How does a small protein hold on to a surface that asks for two kinds of chemistry at once? Our target, an HK97 gp10 family phage protein from Burkholderiales, offers strand backbone that needs hydrogen-bond partners, and beside it, helices whose nonpolar side chains need covering.

Here is the target: MTTKVNVDGFVQGLRATRAKIRRAARPAAQAAAEHCYSLARLYVPISEEAHTFYGRQSKKTGVTYHFSPGTLRDAIYQVYSKSNSTAGRATYHLSWNHTKAPYGYMVHNGTSRAPAHPFITRAMNAGKPDALKIMKAEFIARVQE

And here is our starting minibinder, 63 residues long: MIREFQVTADGSLYFWAVRKGERQLLTRIAKDGTETPNPNYSEEEIMAQERADEEESDDYMEA

This is the structural model for those sequences.
């Protein structure tokens, strides 16, 4: 009687484990992005009064734009980037909607009249240790399921 | 202004800045926690570039 080594079952087991690890990249990236997104919403300054925005046309026409308090915070978003992702690499954006809050970069980077409040950069830097922990926990959970 | 979080299956974490459609690596954190910043970029330089873009627009805001 001869016993055949089950190489096919072993290879399939390795491929299944590898597939679980590759599939963990997106939920890990999502959880990290959601954490930093929450910090960005916490850090963004909210004015007590509406903003008056003077665009290029304001010099020519006198037309100005007005934005209520909290508009920039509500414009912050995170989203999956399909074009920058593959099966084993997941990418999420963290930004704000420039159409809703075109003044956001003046708040973030400052102007000659106002100091910078870099709420995205602050969120990323403060969120790194927690994002790493969240990501590692997600990978461990997916491998051990 | 866009920042990106990237997680790879090997457990690495990458942070990118996207400016004018171009992606610039900020830092990589390996699965063992070792961080390797991109020596060609700093947060101060990126913010200065973004501020220079802003100043080209002649826009301003009042609270």
């Amino acid at each position: 009687m001869t016993t055949k080594v089950n190489v096919d079952g072993f290879v399939q087991g390795l491929r299944a484990t590898r597939a679980k690890i590759r599939r963990a990249a997106r939920p890990a990236a999502q959880a990290a992005a959601e954490h930093c997104y929450s910090l960005a919403r916490l850090y963004v300054p909210i004015s007590e009064e509406a903003h008056t925005f003077y665009g290029r046309q304001s010099k020519k026409t006198g037309v100005t734009y007005h934005f209520s308090p909290g508009t920039l915070r509500d414009a912050i978003y995170q989203v999956y980037s399909k074009s920058n992702s593959t099966a084993g690499r997941a990418t999420y954006h963290l930004s704000w909607n420039h159409t809703k809050a075109p003044y956001g970069y003046m708040v973030h980077n400052g102007t000659s009249r106002a100091p910078a409040h870099p709420f995205i950069t602050r969120a990323m830097n403060a969120g790194k240790p927690d994002a790493l922990k969240i990501m590692k926990a997600e990978f461990i959970a997916r491998v051990q399921e | 202004m866009i920042r990106e979080f990237q997680v790879t299956a090997d457990g690495s974490l990458y942070f990118w800045a996207v400016r004018k459609g171009e992606r610039q690596l900020l830092t990589r954190i390996a699965k063992d926690g070792t961080e390797t910043p991109n020596p060609n970029y700093s947060e101060e330089e990126i913010m200065a570039q973004e501020r220079a873009d802003e100043e080209e627009s002649d826009d301003y805001m009042e609270a």

The binder's first strand pairs with target residues Ala90 to Leu94, its helix passes target Tyr105 and Pro118, and its tail runs along target His51 to Tyr54. Every structure and outcome here is computed, with nothing measured at the bench. Each round alters the working design, meaning the best one so far.

## Round 1: M1S and I2T

Binder Met1 rests against target Trp96, His108 and Ile120, and Ile2 against His93 and Ser95. We make both small and polar, and predicted binding is about the same. Ser1 gives up His108 and Ile120, while Thr2 adds a hydrogen bond to Ser95, so loss and gain may offset each other.

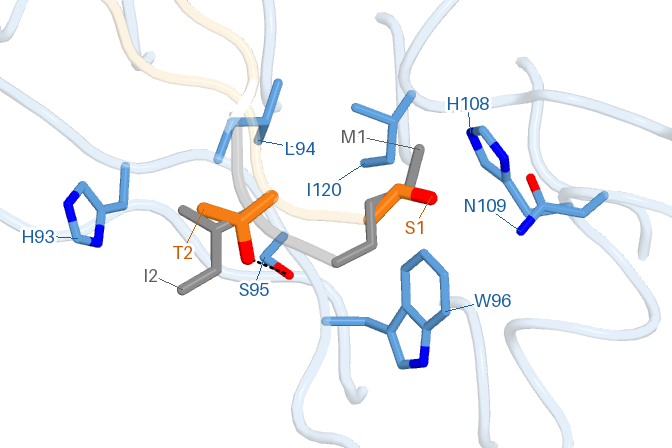
M1S and I2T near target His93, Ser95 and Trp96, with old side chains gray, new ones orange and target residues blue. These views use one predicted model apiece and draw its polar contacts as dashes; the text goes by what most predictions agree on, which may be fewer bonds.

## Round 2: E35D and R51E

Binder Glu35 forms a salt bridge with target Lys128, and Arg51 hydrogen-bonds to the backbone of target Asn109. Shortening one and reversing the other's charge is predicted to be harmless. Asp35 keeps the bridge, while Glu51 only grazes the target, suggesting that the arginine's bond is dispensable.

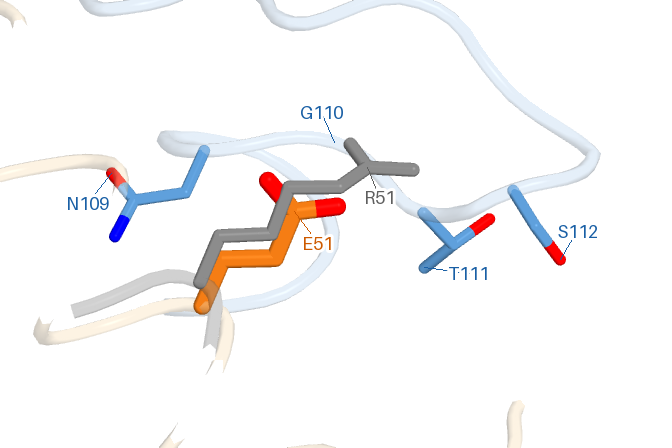
R51E beside target Asn109, Gly110 and Thr111.

## Round 3: L13A

Leu13, on the binder's second strand, leans on target Met135. With alanine there, the variant scores level with the working design. Ala13 still reaches Met135, so leucine's extra carbons apparently add little.

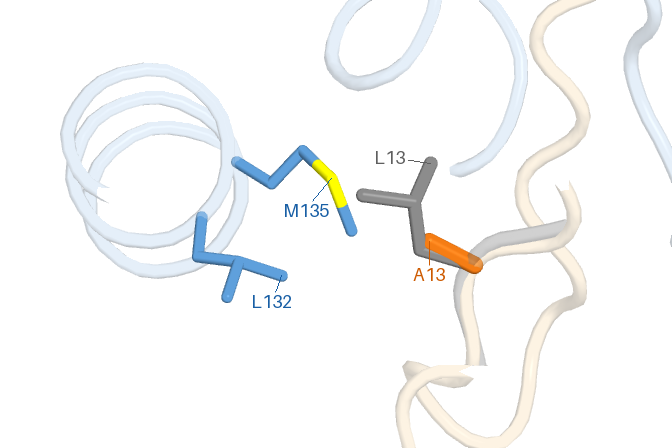
L13A with target Leu132 and Met135.

## Round 4: A63Y

The binder's terminal Ala63 only brushes target Glu49, Ala50 and His51. A bulky tyrosine leaves predicted binding essentially unchanged. The ring does settle against His51, but a contact at a presumably mobile chain end may be worth little.

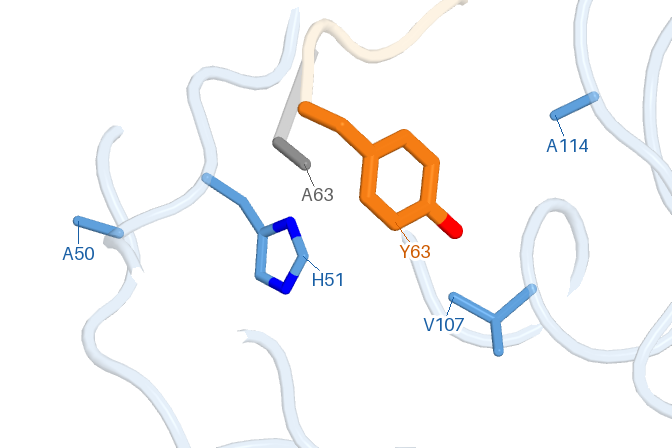
A63Y near target Ala50 and His51.

## Round 5: Y60V

Binder Tyr60 lies against target Tyr54, and their backbones share a hydrogen bond. By the model, the valine variant is about as likely to bind. The packing goes and the backbone bond stays, so the ring seems optional.

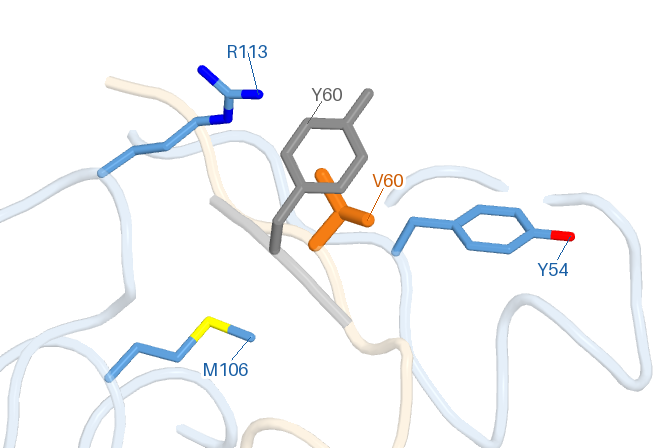
Y60V with target Tyr54, Met106 and Arg113.

## Round 6: A63G

Now we strip the side chain from binder Ala63, loosely placed beside target His51. The prediction hardly moves. Gly63 hydrogen-bonds to His51 through its backbone, a gain that glycine's added flexibility may cancel.

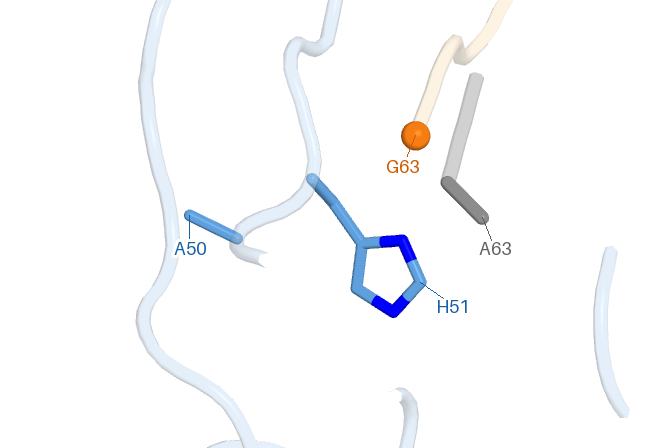
A63G beside target Ala50 and His51.

## Round 7: E62R

Binder Glu62 pairs its backbone with target Thr52 and touches target Tyr54. Reversing its charge comes out neutral. Arg62 loses both interactions and merely skims His51 and Thr52, which hints that this position contributes little.

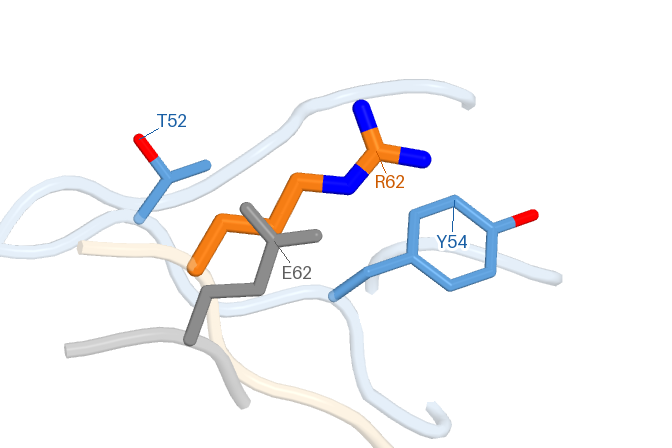
E62R with target Thr52 and Tyr54.

## Round 8: V7Q and E54N

Val7, on the binder's first strand, nestles among target Ala28, Ala29, Met135 and Phe139. Glu54, on its helix, meets target Tyr105. We give both amide side chains, and predicted binding is weaker.

Gln7 keeps the backbone bond to target Ala90 and touches Ala25 and Met135, but loses Ala28, Ala29 and Phe139. Asn54 still meets Tyr105. A polar amide in a greasy pocket is the likelier culprit, though neither change is tested alone.

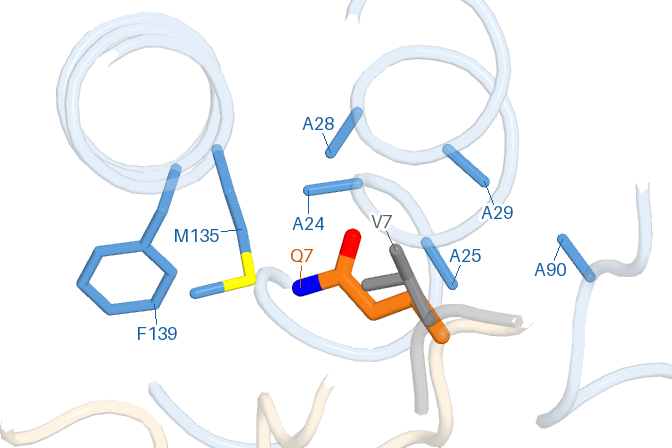
V7Q among target Ala25, Ala28, Ala29, Met135 and Phe139.

## Round 9: D58E

Binder Asp58 makes a salt bridge with target Lys59. Lengthening it by one carbon has no appreciable predicted effect. The bridge disappears, but an ion pair that competes with water often earns little, and that may apply here.

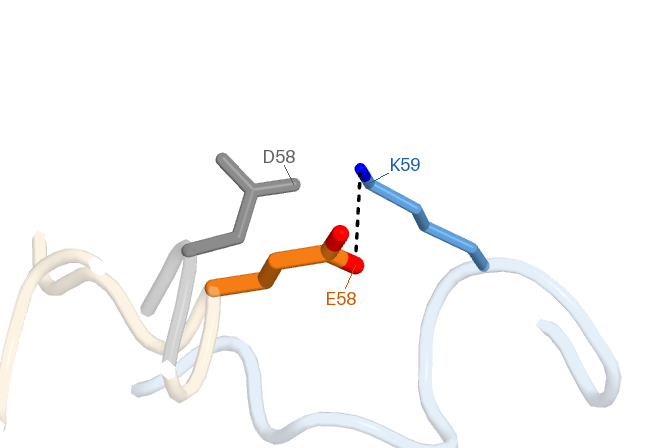
D58E with target Lys59.

## Round 10: M47I and M61L

Binder Met47 touches target Pro118, and Met61 touches target His51 and Tyr103. With branched replacements, the variant scores neither clearly above nor below the working design, still our starting sequence. Ile47 shifts to target Asn109 and Thr121, while Leu61 keeps its partners and adds Phe53. This looks like an even trade in packing.

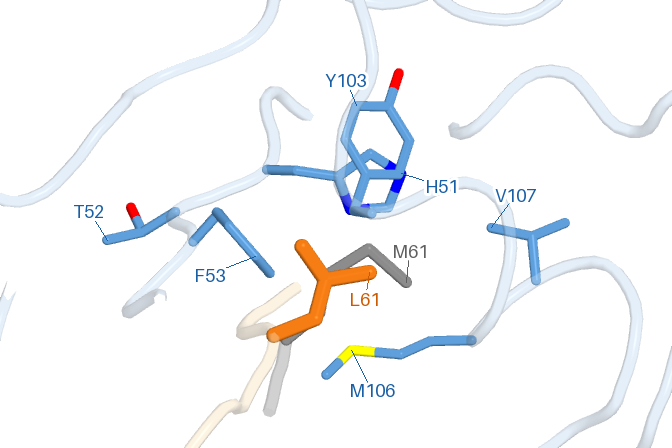
M61L among target His51, Phe53 and Tyr103.

## Round 11: F5L

Phe5, in the middle of the binder's paired strand, contacts target Ala33, Cys36, Leu94 and Met124. With leucine, predicted binding is stronger, and this becomes the working design.

Leu5 keeps the backbone bond to target Tyr92 but sits against Ala29 and Ala32 instead, while binder Leu13 picks up target Ala131. Perhaps the smaller, still nonpolar side chain lets the sheet seat more comfortably against the target's helices.

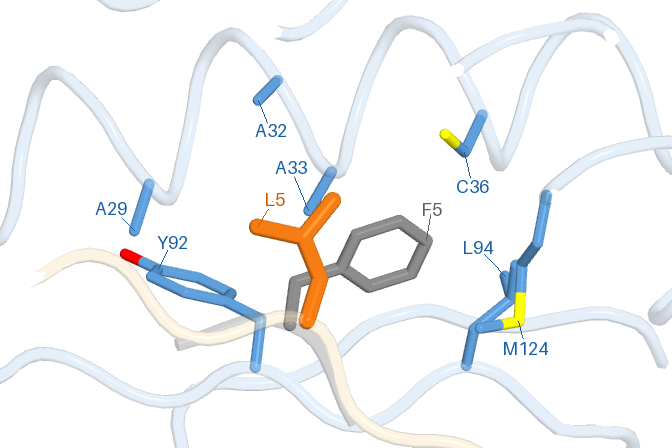
F5L among target Ala29, Ala32, Ala33, Cys36, Leu94 and Met124.

## Round 12: Y60F

Carrying Leu5 forward, we remove the hydroxyl from binder Tyr60, the partner of target Tyr54. Predicted binding stays about where it was. Phe60 reaches target Tyr65, Pro102 and Met106 as well, but its backbone bond to Tyr54 goes and its neighbours shed contacts. The tail seems to rearrange without net benefit.

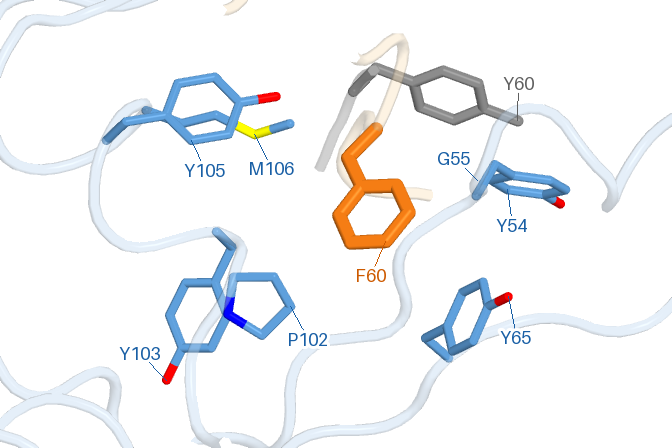
Y60F with target Tyr54, Tyr65, Pro102 and Met106.

## Round 13: Y60E

What about an acid in place of that same binder ring against target Tyr54? The change is predicted to be harmless. Glu60 retains the backbone bond without the packing. With valine, phenylalanine and glutamate all tolerated, side-chain identity appears to matter little here.

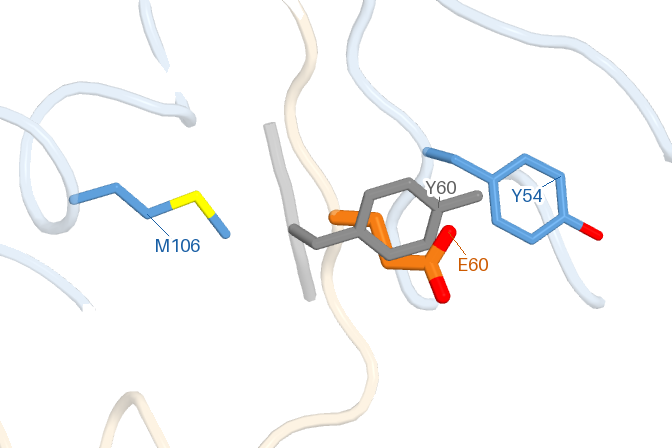
Y60E near target Tyr54 and Met106.

## Round 14: L26I

Leu26, on the binder's third strand, has no lasting contact with the target. The isoleucine variant scores above the working design and replaces it.

Ile26 only just reaches target Met124, so direct contact doesn't explain the result. Isoleucine favors strands and may steady the sheet. Contacts also shift along the binder's helix, where Arg51 moves from target Asn109 to Thr111, so the effect could be indirect.

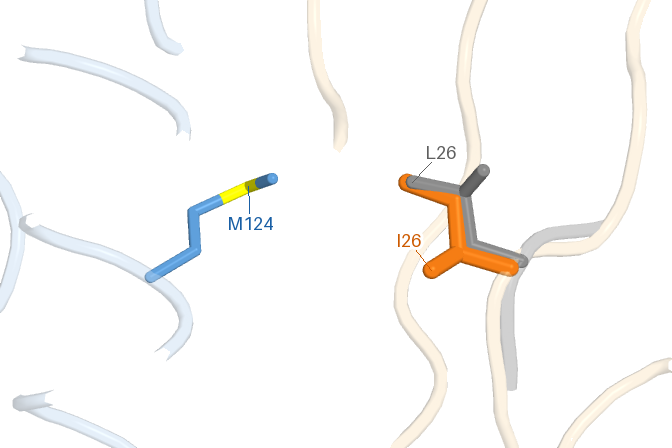
L26I near target Met124.

## Round 15: A9M

Ala9, in a binder loop, touches target Arg22 and shares a backbone bond with Gly88. Methionine makes the design no more or less likely to bind, by the model. It preserves those contacts and adds target Ile21, perhaps too peripheral a gain to pay for ordering a long side chain. We keep alanine.

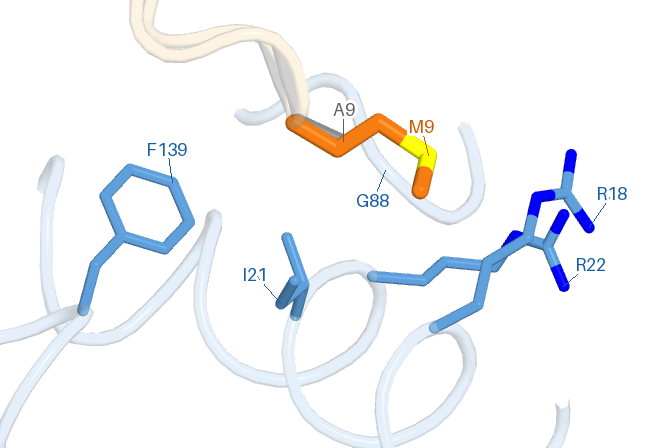
A9M with target Ile21, Arg22 and Gly88.

## Round 16: E54Y and A63E

Binder Glu54 lies against target Tyr105 and bonds through its backbone to Arg56, while Ala63 hovers near target His51. Together, the changes are predicted to be helpful, and we keep both.

The binder's new Tyr54 covers target Pro102, Tyr105 and Met106, a largely nonpolar patch that plausibly suits a ring better than a carboxylate. Glu63 hydrogen-bonds to target His51 and touches Phe53. Earlier changes at position 63 also reach His51 without a predicted gain, but neither is glutamate, so we can't divide the credit.

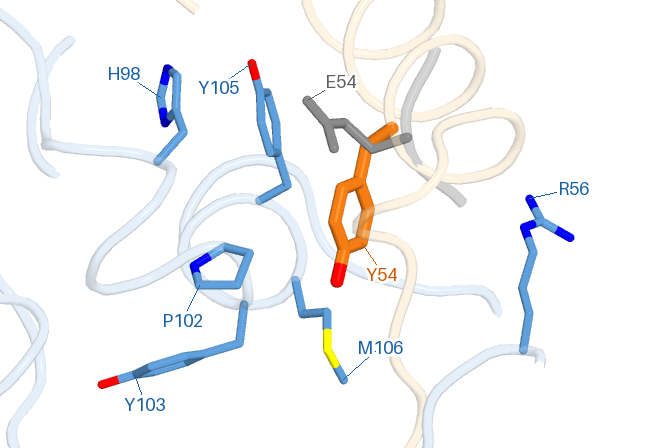
E54Y against target Pro102, Tyr105 and Met106.

## What this target wants

The best design overall carries F5L, L26I, E54Y and A63E, and it scores far above the start.

Its sequence is: MIRELQVTADGSLYFWAVRKGERQLITRIAKDGTETPNPNYSEEEIMAQERADYEESDDYMEE

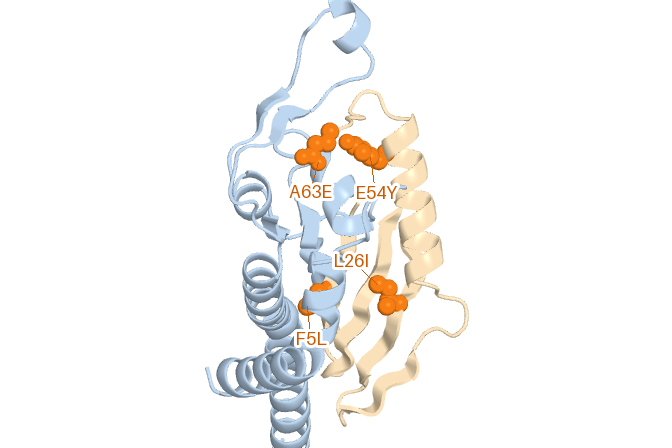
The whole final complex, with the target pale blue, the binder pale orange and side chains that differ from the start as orange spheres.

The predictions favor a binder anchored by its first strand, with backbone bonds from positions 3, 5, 7 and 9 to target Leu94, Tyr92, Ala90 and Gly88. The side chains facing the target's helices do best when modest and nonpolar: leucine over phenylalanine at 5, and valine at 7. Binder Phe15 and Ile29, never varied, extend the modelled interface over target Met124, Lys128 and Leu132. Isoleucine is preferred to leucine at 26, possibly for the fold's sake.

Farther along the binder, the model favors tyrosine at 54, on the patch around target Tyr105, in combination with glutamate at 63 beside target His51. Binder positions 58, 60 and 62 tolerate the replacements tried, and extra contacts at the edges don't by themselves strengthen predicted binding. What the predictions suggest avoiding is aromatic bulk at position 5 and, less certainly, a polar side chain in the pocket around position 7.